Editing an antibody Fv against a Panagrolaimus peptidase A2 protein

The target was a peptidase A2 domain-containing protein from Panagrolaimus, possibly just one domain of it. The site lay mostly on strands and loops, mixing lysines, arginines and a glutamate with aromatic side chains.

Target sequence: MPLCRKILSFDQENVPKIMISPKINGKVFEFILDTGAFATMANKEVWEAIGKPYLHPSNRAVGGIGGHVLPLGRCRVSVEIHGKTSREWLYIIENGMMLFGRNWIDSLTIKIEH

Starting antibody Fv: VH: QVQLQQSGPDVVRPGVSVKISCKGSGYNITLPWAHWVKQSHAKSLEWIGVINPNDPNPKYNQKFKGKAAITVDKSSSTAYLELARLTSEDSAIYYCASGHDFFLFEYWGQGTSVTVSS VL: DIVLTQSPATLSVTPGDSVSLSCRASQTEDDLLHWYQQKSHESPRLLIKYAKVLESGIPSRFSGSGSGTDFTLSINSVETEDFGMYFCQQDIKWPATFGAGTKLELK

A model of the two together, with the target as the first chain:
């Protein structure tokens, strides 16, 4: 599985970012690959753009390197990266970073190169 | 209101092909995707595949690859299902379906009966 | 593919009875199961989404429950308009799959 690689140099405490661009319900979005996050999350604008799918209640905070927030909910989506498809949970947050987490890394068999 | 109107029933001989249409109105104008579902007398419901307006590459149930071809005409808001090399096993009612969630079938067409007879 | 096993195949009842229809999934995943009703000569109609959420416009006598691999559609006080086929459908994996259905019929 190909990776979208973009490294942004920050101060000594920042980790370089790897960018990845999944197709979600037919539309492509840019995410930060974050192995420190279990949940893949997107903002409300993405939720609207993919058809406003039903939001299931979620009572647990989600997040990664940037911290944890209580999501608006989670929705079931179709995800495609370079011909591989799966059904996945996408967590929707009011504001915050678009994170591609371990739930999608594992199920879509994303290879991370060193 | 989302409405899905399908083409009328068809009686065909074995070996030919048939093309079924599904015309959407209302909700389908902005975010349509069209699923196709087969209902045969001997089997319940089988999902055939889907086409999405933002990705004209249809996705198929592996069982129907080589049998089904799904296309869309965005200008007329119409999806099509073509069934090739028909046999009696293809005799069924074919539905188009859609909804806000990808695999949640909120809206169904009225169904198109295909009968393959000698 | 995920296999959905519905039981019973046929359920014969009298209007006013309360009934439960079973759907068992071959894999356990959250509440990723939907229920449809199909009356004779009609298209399927969504009743219950995500195991427990009643679709808008569906009478409150219908409800869904379940956990793990076992899901139930319940009808409280069956009415004559409820006779027909009932199908479950999973949203866990590609491809979407349906159960074989339960026929609800007049005793």

All structures, and every verdict on whether binding rose, fell or held, were computed rather than measured. Residues were numbered sequentially along each chain, not by an antibody scheme.

Round 1 changed heavy-chain phenylalanine 103 to isoleucine, light-chain aspartate 30 to serine and light-chain tyrosine 50 to arginine. Predicted binding was weaker than for the starting design. On the target, the phenylalanine had rested against Arg87, the aspartate had paired with Arg74 and hydrogen-bonded to Trp89, and the tyrosine had lain against Tyr54 and His56. The variant could not be placed reliably, but removing an acid and adding a base may have suited this arginine-rich surface poorly.

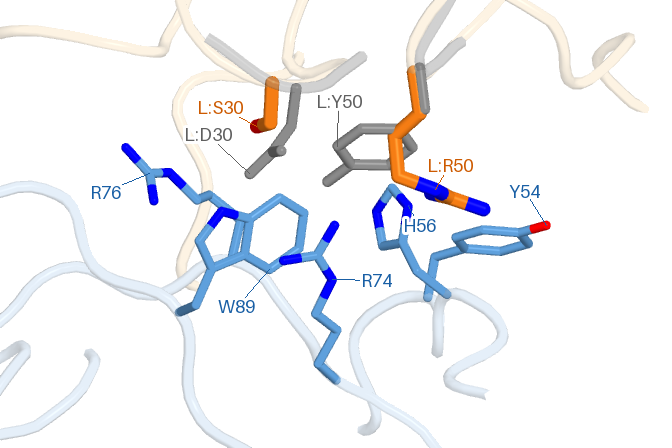
Light-chain tyrosine 50 to arginine and aspartate 30 to serine, overlaid on the earlier pose, with old side chains gray, new ones orange and target Tyr54, His56, Arg74 and Trp89 blue. Each close-up shows one of several predicted models, with close polar atoms joined by dashes; the description keeps to bonds found in a majority of the models.

In round 2, heavy-chain asparagine 54 to isoleucine came with heavy-chain phenylalanine 103 to asparagine, and computed binding went down. Asn54, in CDR-H2, had only brushed target Lys27. Losing the CDR-H3 ring beside target Arg87 was a plausible cost, though no dependable structure emerged to show it.

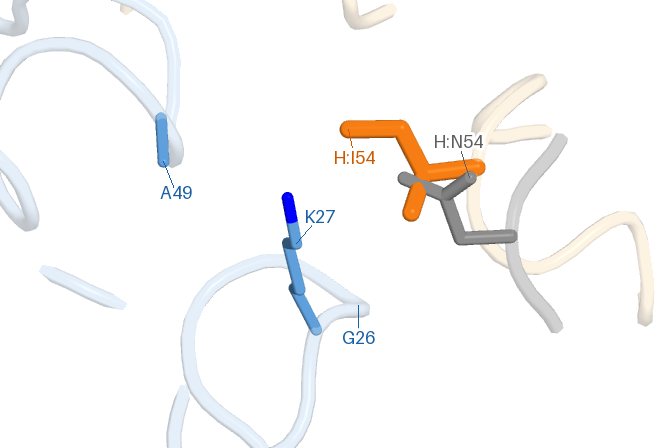
Heavy-chain asparagine 54 to isoleucine, with target Gly26, Lys27 and Ala49.

Round 3, heavy-chain aspartate 55 to tryptophan plus light-chain leucine 32 to methionine, was expected to give a weaker binder. The aspartate had formed a salt bridge with target Lys23, and the leucine had sat against target Arg76 and Trp89. The new contacts were uncertain, but bulky, neutral tryptophan could not have kept that charge pair.

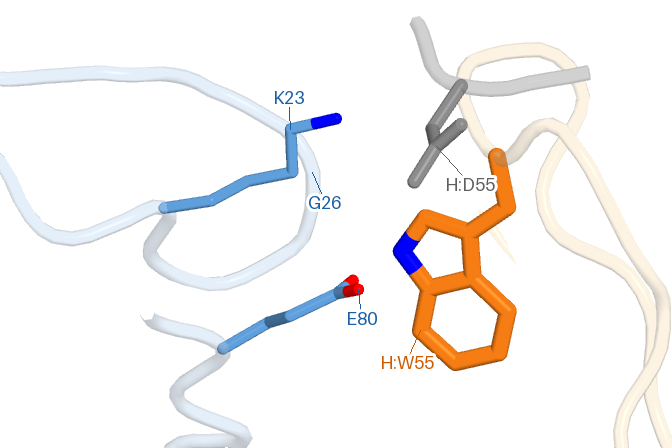
Heavy-chain aspartate 55 to tryptophan, with target Lys23, Gly26 and Glu80.

Round 4 made one edit, light-chain aspartate 91 to asparagine, and predicted binding weakened. This CDR-L3 aspartate had formed a salt bridge with target Arg87, whereas the variant had no trustworthy placement. Since asparagine is nearly the same size but neutral, the charge probably mattered. The starting design remained the best so far.

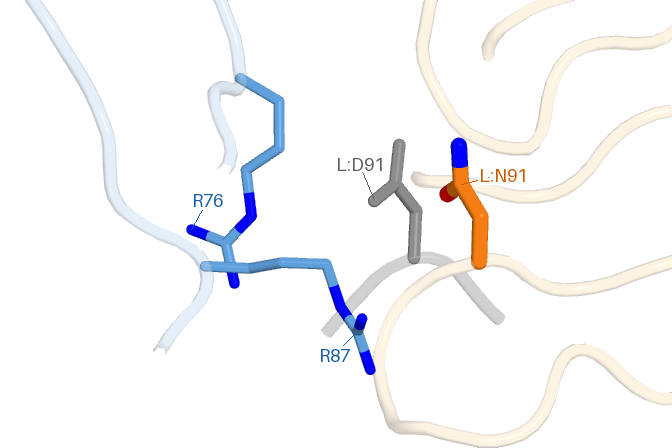
Light-chain aspartate 91 to asparagine, with target Arg76 and Arg87.

Round 5 changed heavy-chain asparagine 28 to alanine and heavy-chain phenylalanine 102 to methionine. Computed binding went up, and both edits were carried forward. Position 28 made no lasting target contact in either form. In CDR-H3, the phenylalanine had touched target Ser78 and Arg87, while methionine settled against Ser78. Elsewhere, heavy-chain Pro32 and Asp55 gained contact with target Gly51 and Gly26 respectively, and light-chain Trp94 left target Ser86. The flexible methionine may have let the heavy chain sit differently, but neither edit was tested alone.

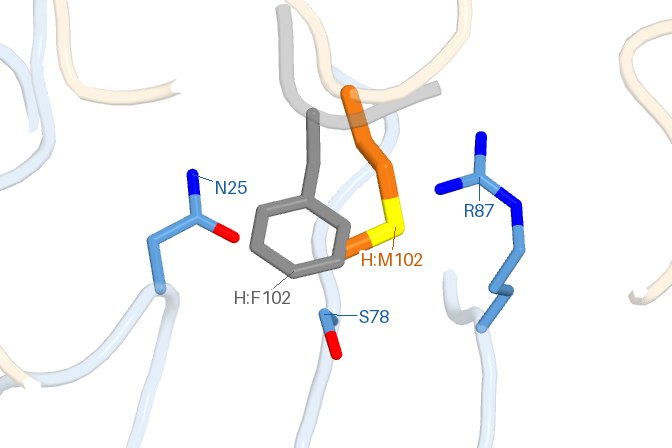
Heavy-chain phenylalanine 102 to methionine, with target Asn25, Ser78 and Arg87.

With heavy-chain aspartate 101 to glutamate in round 6, predicted binding was far weaker than for the best design so far. The CDR-H3 aspartate had nestled against target Pro53 and hydrogen-bonded to the backbone of target Tyr54. Glutamate kept the charge yet gave no reliable complex, suggesting that its extra carbon spoiled a close fit.

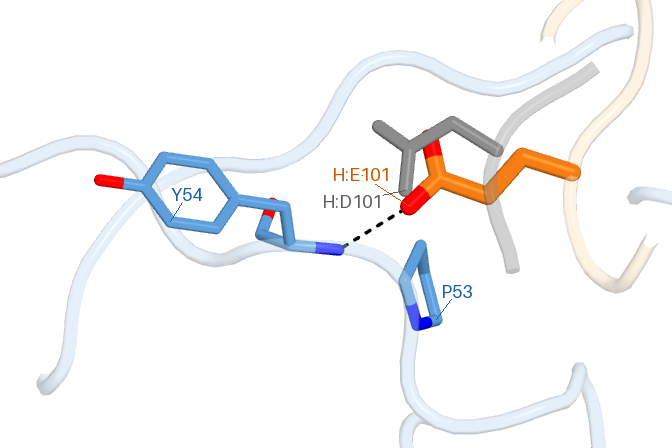
Heavy-chain aspartate 101 to glutamate, with target Pro53 and Tyr54.

Round 7 combined heavy-chain proline 32 to aspartate, heavy-chain phenylalanine 103 to tyrosine and light-chain leucine 32 to methionine. Computed binding dropped sharply. On the target, the proline had met Gly51, the phenylalanine Arg87, and the leucine Arg76 and Trp89. Adding polar groups at packed positions may have hurt, but the variant's position was too uncertain to tell.

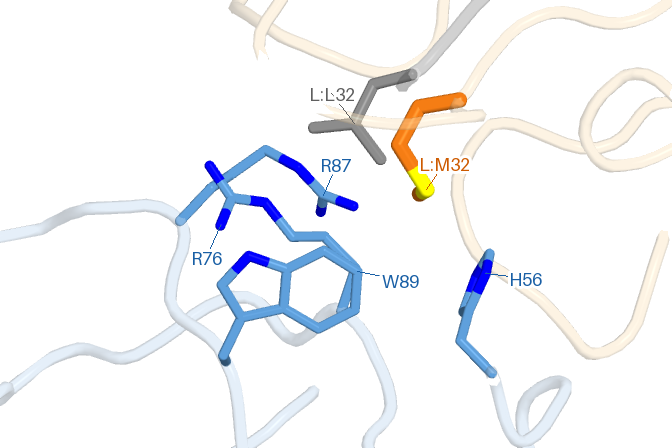
Light-chain leucine 32 to methionine, with target His56, Arg76, Arg87 and Trp89.

Round 8 changed heavy-chain asparagine 52 to serine and light-chain tyrosine 50 to valine, and the result was expected to be a weaker binder. Valine still touched target Tyr54 and His56, but serine lost the asparagine's hydrogen bond to the backbone of target Asn25, perhaps for lack of reach. Heavy-chain Asp55 also stopped packing against target Lys23. A new salt bridge from light-chain Glu29 to target Arg76 apparently did not compensate.

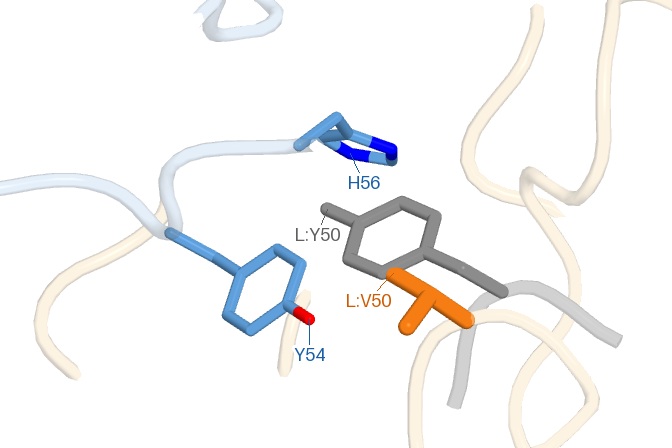
Light-chain tyrosine 50 to valine, with target Tyr54 and His56.

Round 9 brought heavy-chain aspartate 55 to serine, heavy-chain aspartate 101 to arginine and light-chain leucine 32 to asparagine. Predicted binding was much weaker, and no credible arrangement emerged. The edits removed the acid paired with target Lys23, put a long cation where a short residue had met the backbone of target Tyr54, and made the neighbour of target Trp89 polar. Any of these could have contributed.

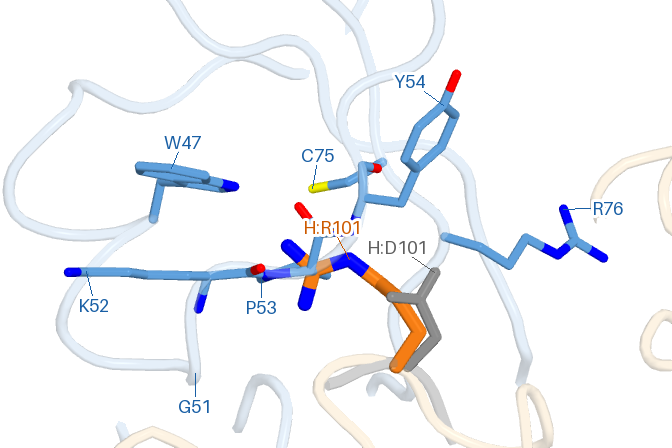
Heavy-chain aspartate 101 to arginine, overlaid on the earlier pose, with target Lys52, Pro53, Tyr54 and Arg76.

In round 10, heavy-chain asparagine 57 to lysine sent computed binding up greatly, and the edit was kept. Neither residue held a consistent target contact from this CDR-H2 position, and the only gain was heavy-chain Trp33 meeting target Ser78. The contacts did not explain so large an effect.

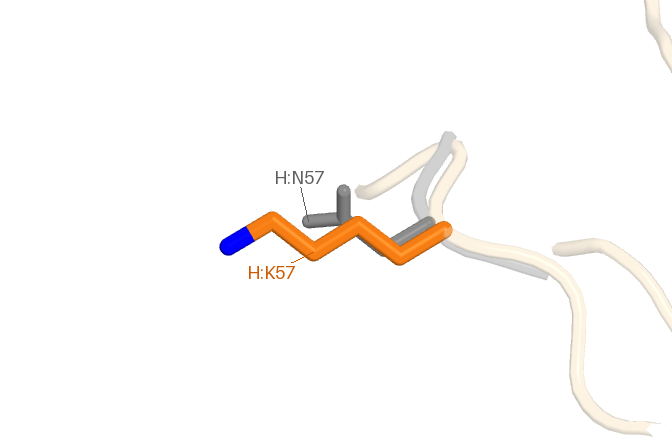
Heavy-chain asparagine 57 to lysine, with no target residue near enough to draw.

Round 11 changed heavy-chain threonine 30 to aspartate, light-chain leucine 32 to phenylalanine and light-chain isoleucine 92 to glutamate. Predicted binding was stronger, making this the best design so far. The CDR-L1 leucine had by then only grazed target Arg76, whereas phenylalanine lay against target His56, Arg76 and Trp89. The new aspartate just reached target Gly51, position 92 traded a faint contact with target Arg76 for one with Arg87, and heavy-chain Met102 lost a contact it had by then made with Arg87. A flat ring suits arginine and aromatic neighbours, which may have helped, but the gain belonged to the three edits together.

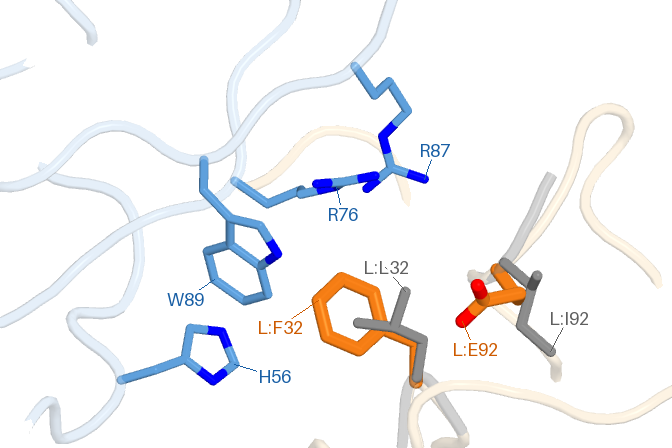
Light-chain leucine 32 to phenylalanine and isoleucine 92 to glutamate, with target His56, Arg76, Arg87 and Trp89.

Round 12 tried heavy-chain aspartate 30 to asparagine, heavy-chain proline 32 to tyrosine and light-chain tyrosine 50 to proline. Computed binding fell steeply, leaving the new contacts unresolved. A large ring may have crowded target Gly51, while the new proline removed the ring beside target Tyr54 and His56 and may have distorted CDR-L2.

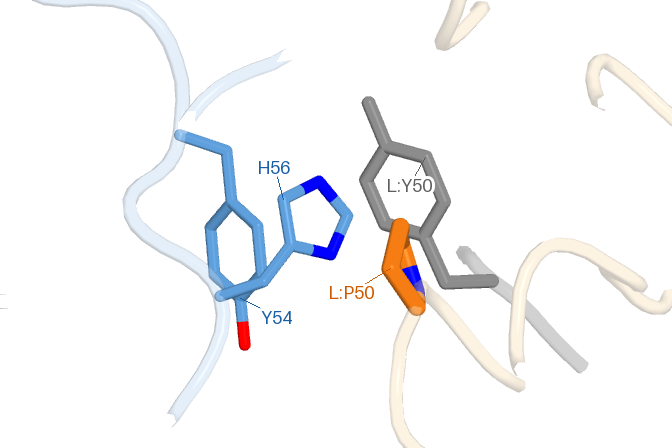
Light-chain tyrosine 50 to proline, with target Tyr54 and His56.

In round 13, heavy-chain aspartate 30 to histidine and light-chain tyrosine 50 to phenylalanine left predicted binding about the same, and neither was kept. Histidine gave up the marginal contact with target Gly51. Phenylalanine met target Tyr54 and His56 as tyrosine had, suggesting the hydroxyl was dispensable.

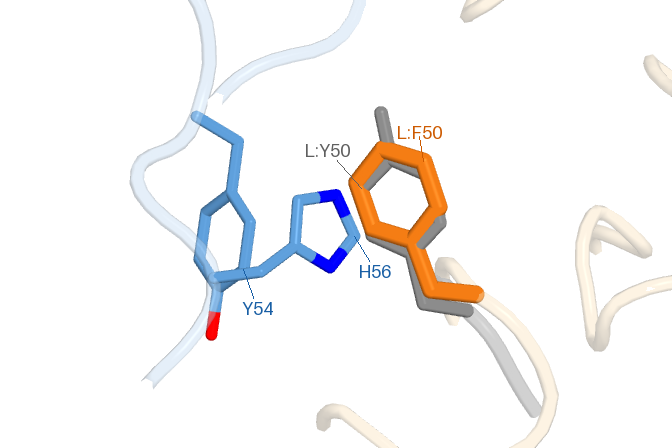
Light-chain tyrosine 50 to phenylalanine, with target Tyr54 and His56.

Round 14 changed heavy-chain aspartate 30 to asparagine, heavy-chain histidine 100 to glutamine and light-chain tyrosine 50 to serine. This was expected to be a far weaker binder and could not be positioned with confidence. The histidine had hydrogen-bonded to the backbone of target Gly51. Glutamine may have missed that geometry, and small, polar serine probably offered target Tyr54 and His56 little surface.

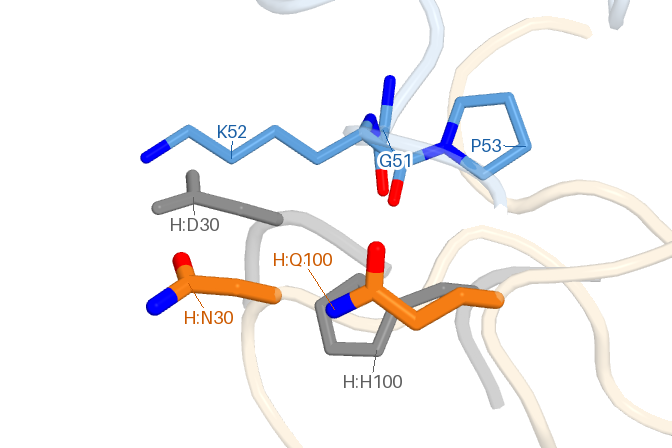
Heavy-chain histidine 100 to glutamine and aspartate 30 to asparagine, with target Gly51, Lys52 and Pro53.

After heavy-chain aspartate 101 to asparagine in round 15, computed binding held roughly steady, and the aspartate stayed. Asparagine preserved both the contact with target Pro53 and the hydrogen bond to the backbone of target Tyr54. Taken with the glutamate and arginine variants, this suggested that length mattered more here than negative charge.

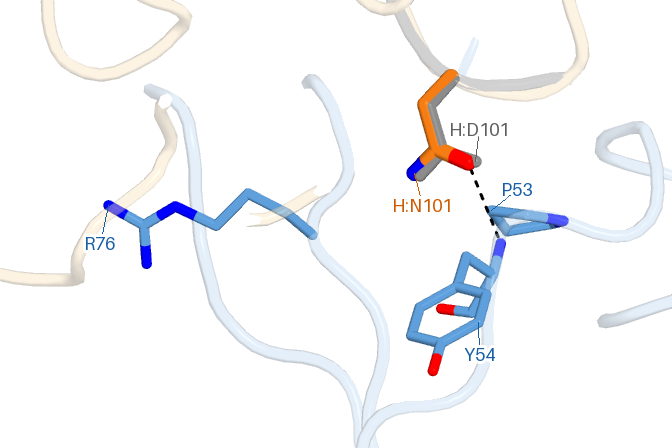
Heavy-chain aspartate 101 to asparagine, with target Pro53, Tyr54 and Arg76.

Round 16 paired heavy-chain proline 32 to leucine with heavy-chain aspartate 55 to serine, and predicted binding was far weaker. Leucine lost the proline's contact with target Gly51. Serine only skimmed target Lys23, Gly26 and Glu80, without the salt bridge to Lys23. Heavy-chain Leu31 and Asn54 picked up target Gly51 and Gly26 respectively, but seemed poor substitutes.

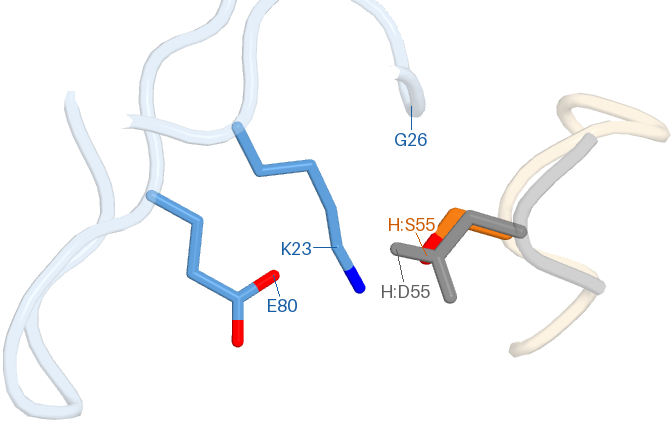
Heavy-chain aspartate 55 to serine, with target Lys23, Gly26 and Glu80.

The best design overall came from round 11, with far stronger predicted binding than the start and a confidently modelled interface. It carried heavy-chain Ala28, Asp30, Lys57 and Met102, and light-chain Phe32 and Glu92. In this model, heavy-chain Lys57 formed a salt bridge with target Glu80 despite lying near target Lys23, a possible clue to round 10.

Final design: VH: QVQLQQSGPDVVRPGVSVKISCKGSGYAIDLPWAHWVKQSHAKSLEWIGVINPNDPKPKYNQKFKGKAAITVDKSSSTAYLELARLTSEDSAIYYCASGHDMFLFEYWGQGTSVTVSS VL: DIVLTQSPATLSVTPGDSVSLSCRASQTEDDFLHWYQQKSHESPRLLIKYAKVLESGIPSRFSGSGSGTDFTLSINSVETEDFGMYFCQQDEKWPATFGAGTKLELK

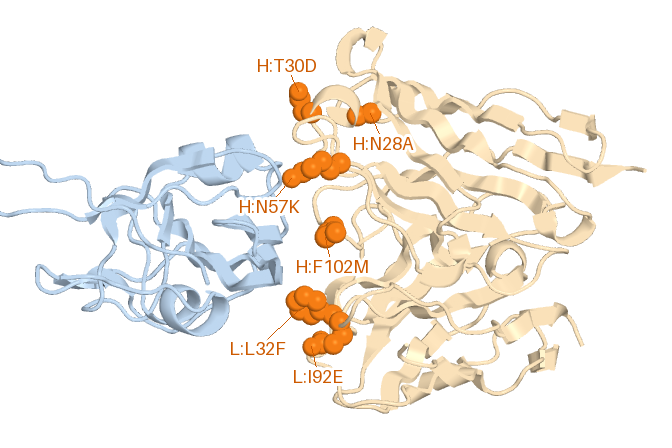
The whole final complex, with the target pale blue, the binder pale orange and side chains that differ from the start as orange spheres.

Overall, the predictions favored charges matched to their local partners: light-chain Asp91 for target Arg87, heavy-chain Asp55 for target Lys23, and heavy-chain Lys57 near target Glu80. They favored aromatic rings at light-chain positions 32 and 50, against the target patch of Tyr54, His56, Arg76 and Trp89. Along the target's loop backbone, they favored compact heavy-chain Pro32 and hydrogen bonds from heavy-chain Asn52, His100 and a short aspartate or asparagine at 101. They argued against lengthening heavy-chain residue 101, removing the acids facing target Arg87 and Lys23, or replacing heavy-chain Pro32 or Phe103. Only heavy-chain positions 57 and 101 and light-chain position 91 were edited alone, so the other preferences were less certain.